Side-chain recognition in a minibinder designed against UPF0146 protein D6733_00145

The target is the archaeal UPF0146 protein D6733_00145.

Target sequence: MLPDHKDIAGYILSNYGDAGKIVEVGIGAEDSLFRELARKKGLEVLATDIAPIAGAYRDDAREPDMAIYRGADLIYSIRPPPELIPHLERIADHVGASLLIRPLSTDSCCKPPSMRLVNHGKAVLWEKRL

Starting binder sequence: MSETRVEMELTDEAAEEAVDLLFDRAREDRVYPLTITIEEADEPPPSRVVVRIRLEQSEPRARERFLGDIEEVAAELEAAR

The predicted pose of the binder on its target:
Amino acid sequence: MLPDHKDIAGYILSNYGDAGKIVEVGIGAEDSLFRELARKKGLEVLATDIAPIAGAYRDDAREPDMAIYRGADLIYSIRPPPELIPHLERIADHVGASLLIRPLSTDSCCKPPSMRLVNHGKAVLWEKRL
Amino acid sequence: MSETRVEMELTDEAAEEAVDLLFDRAREDRVYPLTITIEEADEPPPSRVVVRIRLEQSEPRARERFLGDIEEVAAELEAAR
């Protein structure tokens, strides 16, 4: 279970409460946040991973299928590899979505200048609003 | 790409539990991709909601097993009321 998933979910639901579609990139095996968002009425939540184990689309954000992301209001990723972040920004810019990243703790010094730092409860996030 | 859509009408409480049950079964059945949405039914409170399940799995045996699991989840939630 992701230890700060409740704080991240709270931020998303408070700031993107009118969203119709949200996409998690690189979900892996930790789906507690994804499931929490899936309980929100009127919200379509999709997930992607290069090697999905359940419920996710198979997709590589470096060579994305934009159809997965079309219409998204928010794209988020938990602990993405740093080299993936420019690709996530490109996807979000292309489809007109905001981007939210929960960075690896070892990458705290490496926030892109295009993104702002957000502290919400125990969660430390990087966000680019569109 | 073919997709299957299943709908079930549940109470708010049952629908919240259904999300966990359905994703647990999808993991066991190795179903990919799976989208679940919850929408308000047209009726007033205590509101019922419609749980819509969209399945794009192409593997026929996994799909058939998961469709059976959906029925089992629905029955389990009714029995718990």

Every structure and binding outcome here is a computed prediction, and none has been measured.

1. The binder edits D20Q and A26K, made on the starting design, give a large predicted loss. In that template, D20 forms salt bridges with target R35 and R39, while A26 only grazes target A54. The variant cannot be placed on the target with confidence, so its contacts are unknown. Removing an acid from beside the arginines is a plausible cause, although the longer lysine may contribute.

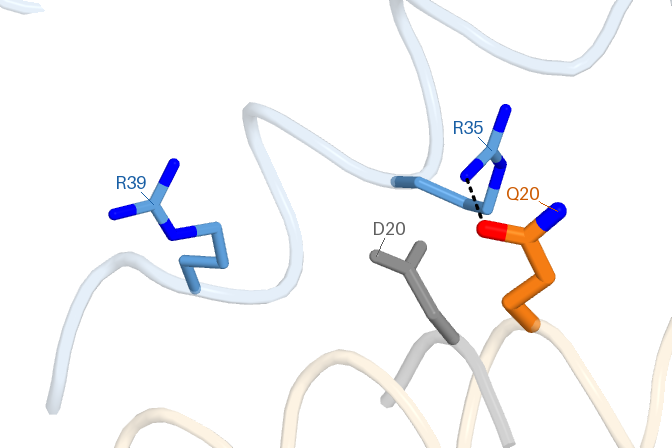
Binder edit D20Q beside target R35 and R39, with the old side chain in gray, the new one in orange and target residues in blue. Only one of the repeated predictions is pictured each time, with dashes for its possible hydrogen bonds; the text goes by what most predictions agree on, which may be fewer bonds.

2. With D12R, Y32P and T35F, predicted affinity falls sharply. The template pairs D12 with target K41, rests Y32 against target P52, I53 and A54, and sets T35 against target E44 and L46. No reliable bound arrangement emerges for the variant. Charge reversal near a lysine, loss of an aromatic ring and added bulk on a strand could each be responsible.

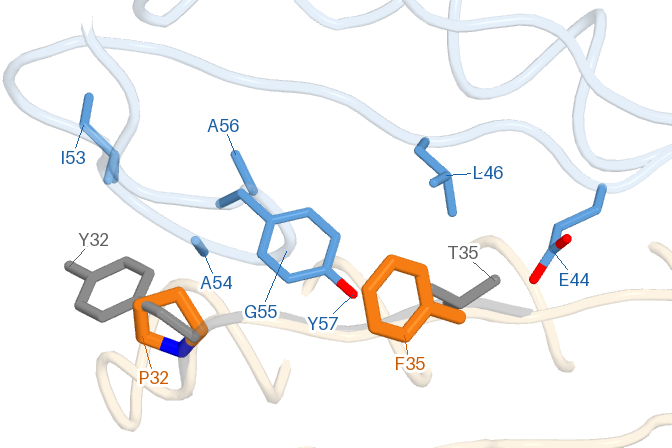
Binder edits Y32P and T35F near target E44, L46 and I53 through Y57.

3. The pair P33G and T37R is computed to be favorable. Binder P33 lies against target Y57, whereas G33 uses its backbone to hydrogen-bond with target A56 and Y57. Glycine has the amide hydrogen that proline lacks, and its flexibility probably helps the loop fit. Binder T37 meets only target E44, but the longer R37 also reaches L43 and hydrogen-bonds to the backbone of G42. Either edit could supply the gain, and both enter the template.

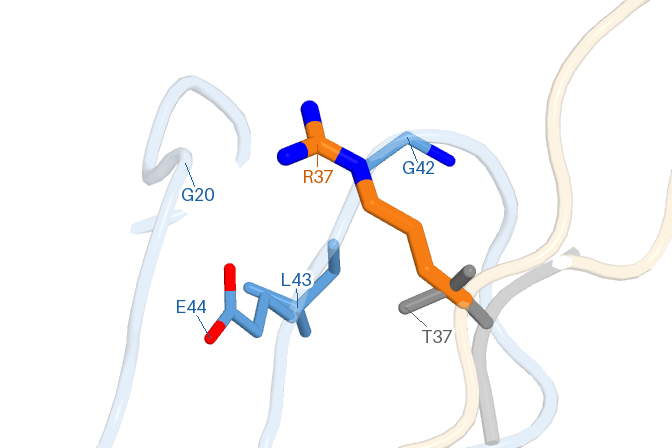
Binder edit T37R with target G20, G42, L43 and E44.

4. E40A and R54Y leave predicted affinity essentially unchanged. Binder E40 gives up a salt bridge with target K41, and binder R54 one with target E44. The alanine only brushes target G42, and the tyrosine finds no lasting partner. These ion pairs appear dispensable here, perhaps because exposed charges are nearly as well satisfied by water. The template is retained.

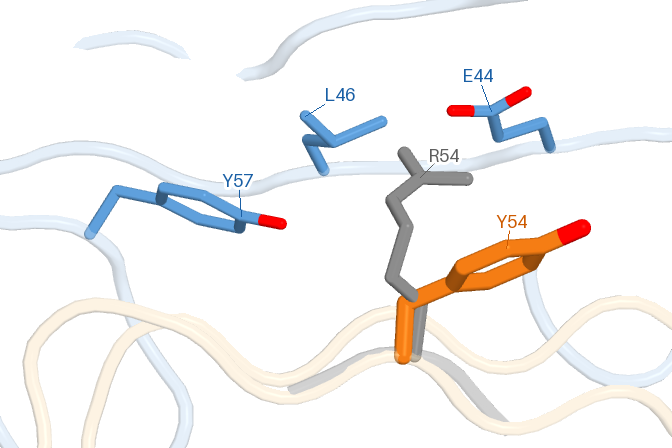
Binder edit R54Y near target E44, L46 and Y57.

5. Predicted affinity rises with E9P and D69S. Neither binder position, in the first strand and second helix respectively, touches the target steadily before or after. Elsewhere, binder R37 gains a salt bridge with target E44, and binder D20 and E40 settle against target R39 and K41. An indirect effect on the fold or its net charge is possible, but the contacts do not establish one. Both edits are carried forward.

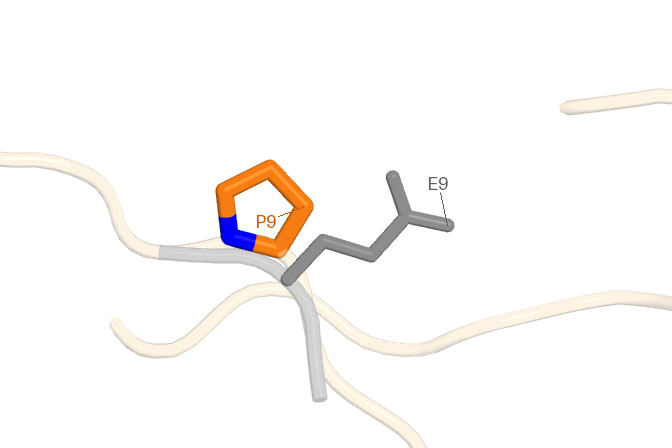
Binder edit E9P, with no target residue close enough to be drawn.

6. Combining G33P, R37T and A41G is computed to be strongly unfavorable. The restored P33 leans on target Y57 but loses the backbone hydrogen bonds that glycine makes. Binder T37 still touches target E44, without the salt bridge or the reach to G42 and L43. Binder position 41 has no steady contact either way. The loss is consistent with undoing variant 3, and the template stands.

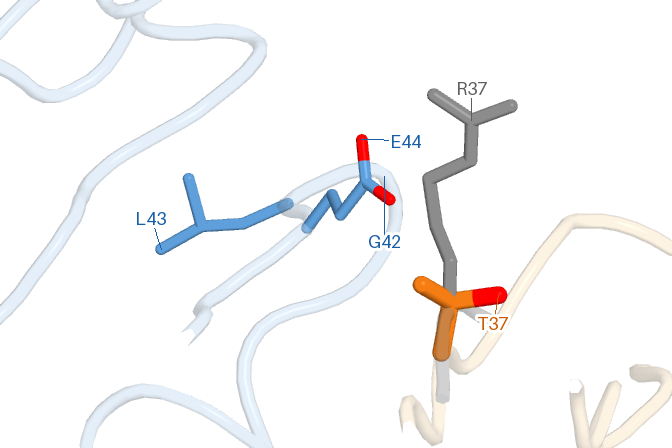
Binder edit R37T beside target G42, L43 and E44.

7. E16R, V19E and D20Y produce a steep fall in predicted affinity. Binder E16 lies against target R39, so R16 brings like charges together. E19 trades the valine's contact with target A38 and R39 for a salt bridge with R35, while Y20 loses the aspartate's bridges and scarcely reaches R35. The bridge from binder D24 to R35 also disappears. A new ion pair apparently cannot offset this disruption of the helix's acidic face.

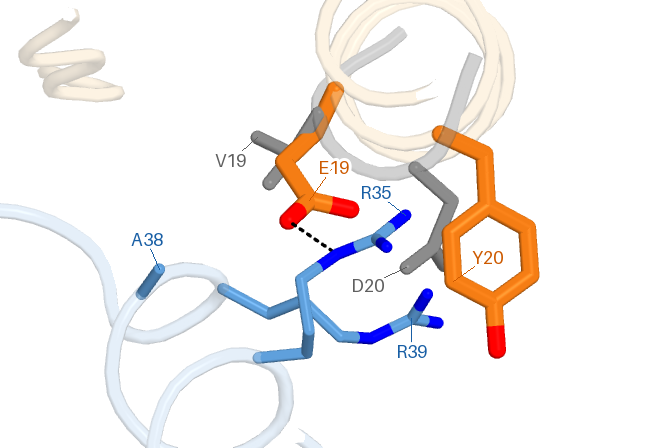
Binder edits V19E and D20Y facing target R35, A38 and R39.

8. For D20P with R37Y, the predicted effect is negative. Binder P20 makes only glancing contact with target R35, loses the bridges to the arginines and may strain its helix. Binder Y37 covers target G42, L43 and E44 as the arginine does, but cannot form a salt bridge with E44. Both edits remove charge complementarity, and their shares cannot be separated.

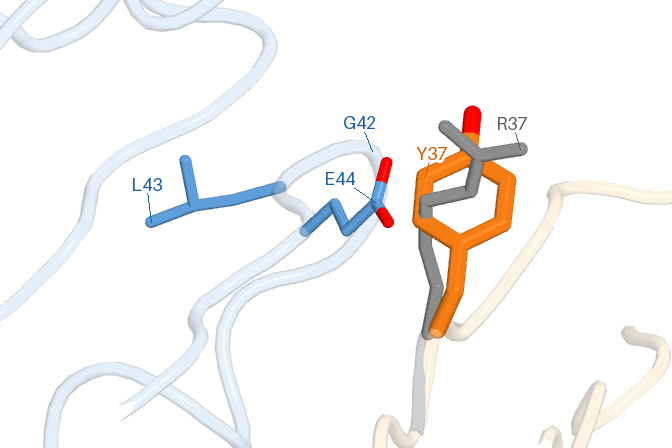
Binder edit R37Y against target G42, L43 and E44.

9. A26Y together with L34Y brings a large predicted loss. Binder A26 lightly touches target A54 and G55, whereas Y26 holds no steady contact. Binder Y34 remains against target G55 but loses the leucine's backbone hydrogen bond to it. The rings may be too bulky to let the main chains approach closely, and contacts from binder V19 and D20 to the target helix also drop away.

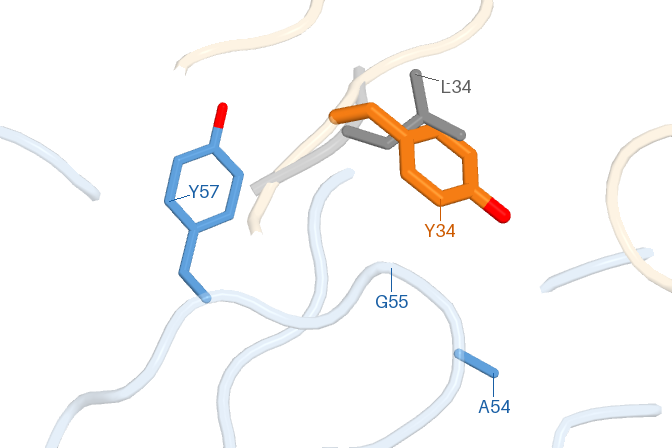
Binder edit L34Y near target A54, G55 and Y57.

10. Predicted affinity decreases greatly with V19E, D20S and R30G. Binder E19 keeps the valine's contacts with target A38 and R39, and G30 forfeits only a marginal contact with target A54. The clearest change is at S20, which is uncharged and no longer bridges to target R35 or R39. This again suggests that the aspartate matters, although it is not changed alone.

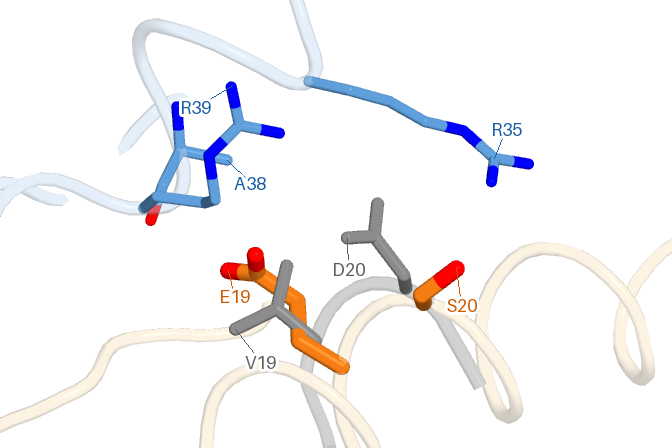
Binder edits V19E and D20S beside target R35, A38 and R39.

11. A41G, I53L and E56D give a predicted gain. Binder positions 41 and 53 have no steady target contact before or after, and the shorter D56 loses the glutamate's hydrogen bond and packing with target Y57. Elsewhere, binder P46 and S47 gain hydrogen bonds to target K41, and binder F23 meets target R35. The benefit may come from a small adjustment of the pose, since the edited residues add no contacts themselves. This variant becomes the template.

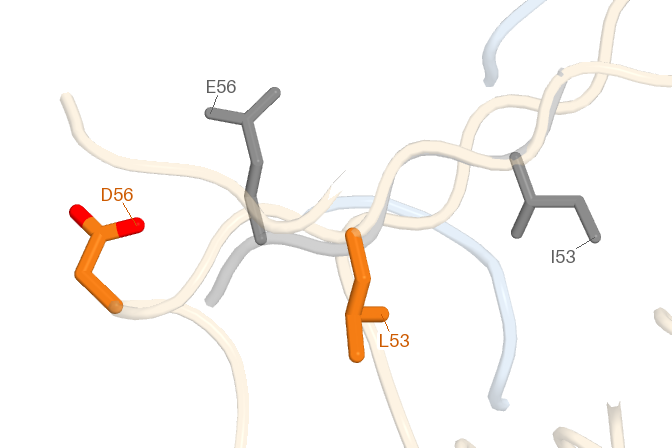
Binder edits E56D and I53L, with the old binder overlaid on the new pose and no target residue close enough to be drawn.

12. The predicted effect of R27T and G33D is strongly negative. Binder R27 bridges to target D31 and rests on A54, although it sits near the like charge of R35; T27 merely skims A54. Binder D33 keeps the backbone hydrogen bond to target A56 and adds contact with Y57, but neighboring binder L34 loses its backbone bond to target G55. A side chain at position 33 may disturb the pairing of the chains, though the lost bridge could also count.

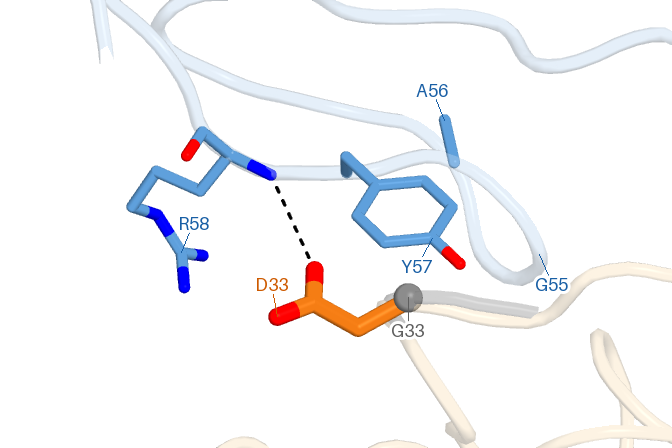
Binder edit G33D alongside target G55, A56, Y57 and R58.

13. Predicted affinity holds about level with F23I, Y32F and R37T. Binder I23 keeps contact with target F34 and R35 while losing G55, and F32 covers target P52, I53 and A54 as the tyrosine does. Binder T37 loses the hydrogen bond to target G42 and has little contact with L43 or E44. The arginine thus seems optional in this setting, which points toward position 33 as the likelier influence in variants 3 and 6. The template stays the same.

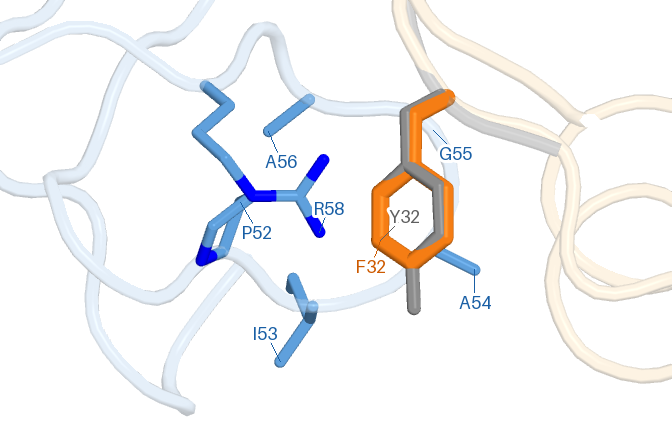
Binder edit Y32F with target P52, I53, A54, G55, A56 and R58.

14. V31L, Y32P and R54Y are computed to be highly unfavorable. Binder L31 loses the valine's backbone hydrogen bond to target G55, and P32 leaves the surface formed by target P52, I53 and A54. Binder Y54 touches target L46 in place of the arginine's contact with Y57 and bridge to D65. Because R54Y is tolerated in variant 4, on an earlier template, the disturbed loop is the more probable cause.

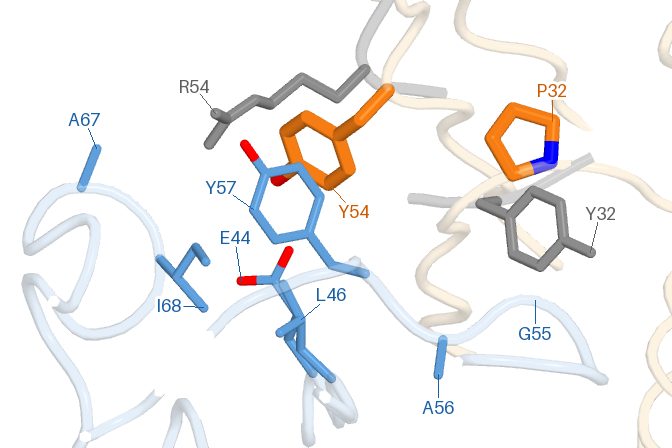
Binder edits Y32P and R54Y near target E44, L46, G55, A56, Y57, A67 and I68.

15. R27E, L34I and E39Q have a roughly neutral predicted effect. Binder E27 loses the bridge to target D31 but also ends the repulsion from target R35, so the changes may offset each other. Binder I34 preserves the leucine's backbone bond and packing with target G55, and binder position 39 stays at the fringe of target K41. Tolerance of an acid at position 27 casts further suspicion on G33D in variant 12. None of these edits is kept.

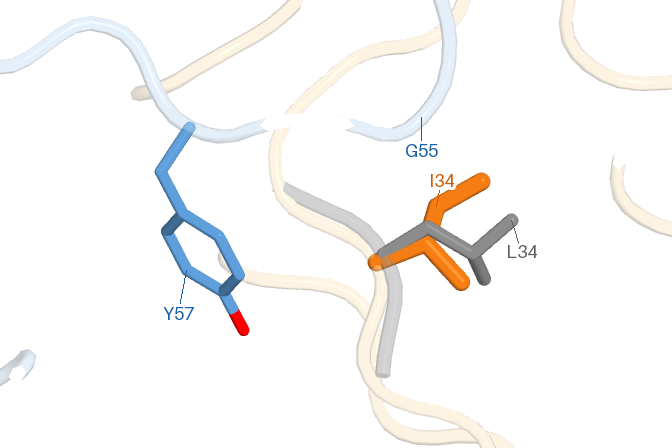
Binder edit L34I beside target G55 and Y57.

16. With F23A, R27L and R37Q, predicted affinity decreases. Binder A23 touches target R35 but no longer reaches F34 or G55. Binder L27 keeps contact with target A54 without the bridge to D31, and Q37 lies along target L43 and E44 without the bond to G42. Since both arginines are replaced in neutral variants, lost hydrophobic bulk at position 23 is the most plausible explanation.

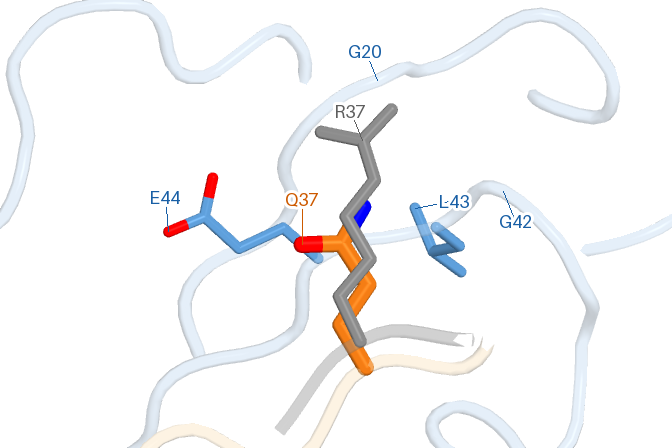
Binder edit R37Q with target G20, G42, L43 and E44.

17. E16M and D24Q result in a predicted loss. Binder M16 lies against target R39 as the glutamate does, but without its charge. Binder Q24 loses the salt bridge to target R35 and makes no steady contact, and binder D20 loses a hydrogen bond to the same arginine. Neutralizing this helix face probably weakens its attraction to the basic patch opposite.

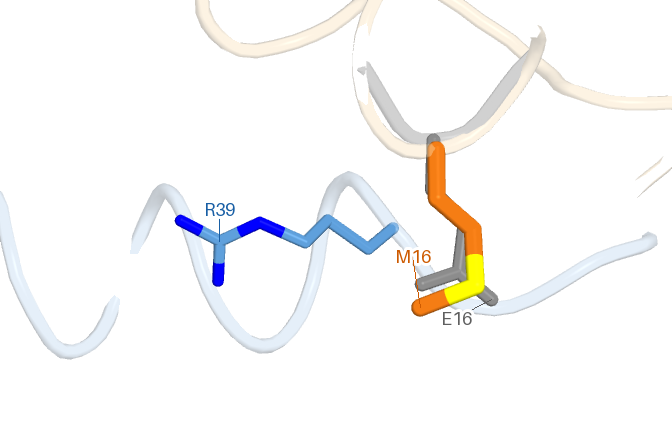
Binder edit E16M against target R39.

18. The combination of D12E and T35V is computed to be unfavorable. Binder E12 keeps the salt bridge with target K41, although binder P46 loses its hydrogen bond to that lysine. Binder V35 touches target E44, L46 and Y57 but lacks the hydroxyl of threonine, and the hydrogen bond to Y57 is gone. Added nonpolar contact may not repay that bond, or the longer acid may shift K41.

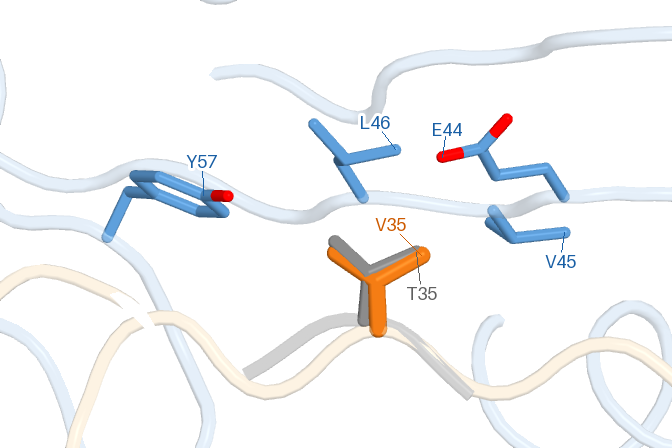
Binder edit T35V among target E44, V45, L46 and Y57.

19. Predicted affinity falls steeply with Y32F and E40R. Binder F32 retains the contacts with target P52, I53 and A54. Binder R40 replaces a salt bridge to target K41 with a like charge, and the hydrogen bonds from binder P46 and S47 to that lysine disappear. As Y32F and E40A each appear in a neutral variant, repulsion probably costs more than the missing bridge.

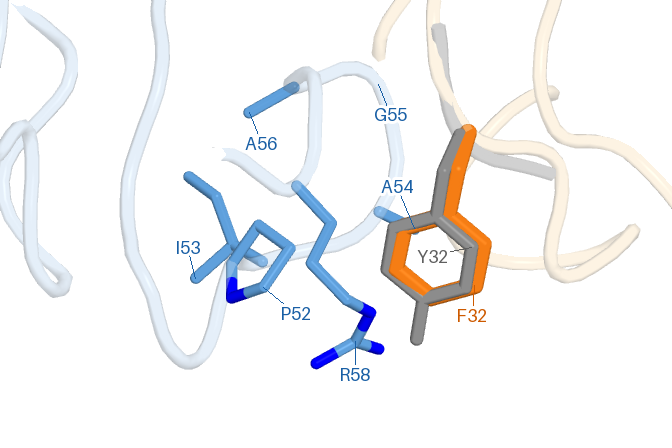
Binder edit Y32F near target P52, I53, A54, G55, A56 and R58.

The best design is variant 11, which carries E9P, P33G, T37R, A41G, I53L, E56D and D69S. Its predicted affinity is far above that of the start, and its interface is modelled with confidence.

Final binder sequence: MSETRVEMPLTDEAAEEAVDLLFDRAREDRVYGLTIRIEEGDEPPPSRVVVRLRLDQSEPRARERFLGSIEEVAAELEAAR

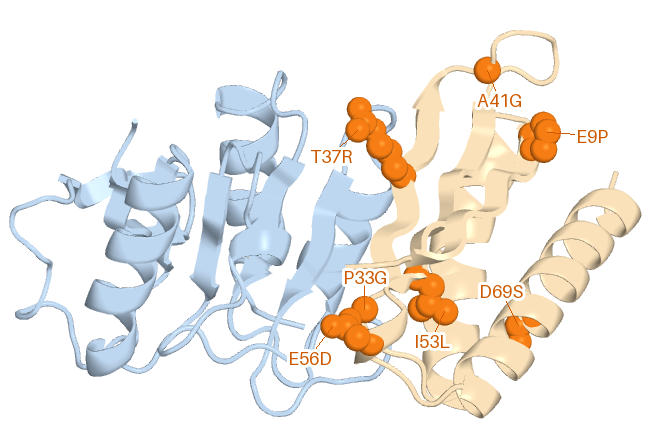
The final complex, with the target in pale blue, the binder in pale orange and side chains that differ from the start as orange spheres.

The predictions favor an acidic binder helix facing target R35 and R39, with D20 at its center and E16 and D24 on either side. They also favor keeping V19 and a sizable hydrophobe, phenylalanine or isoleucine, at binder position 23 against target F34. Target K41 is best met by binder D12 and an acidic or small neutral residue at position 40, with no positive charge close by.

Along target P52 to Y57, the favored binder offers V31 for backbone pairing, an aromatic ring at 32, glycine at 33, leucine or isoleucine at 34 and threonine at 35. Binder R37 suits target G42 to E44, but it appears replaceable, as do R27 and R54. The changes to avoid are removal of the helix's acids, proline at 32 or 33, aspartate at 33, alanine at 23 and large rings at 26 and 34. Because every variant combines edits, these preferences for individual positions remain inferences.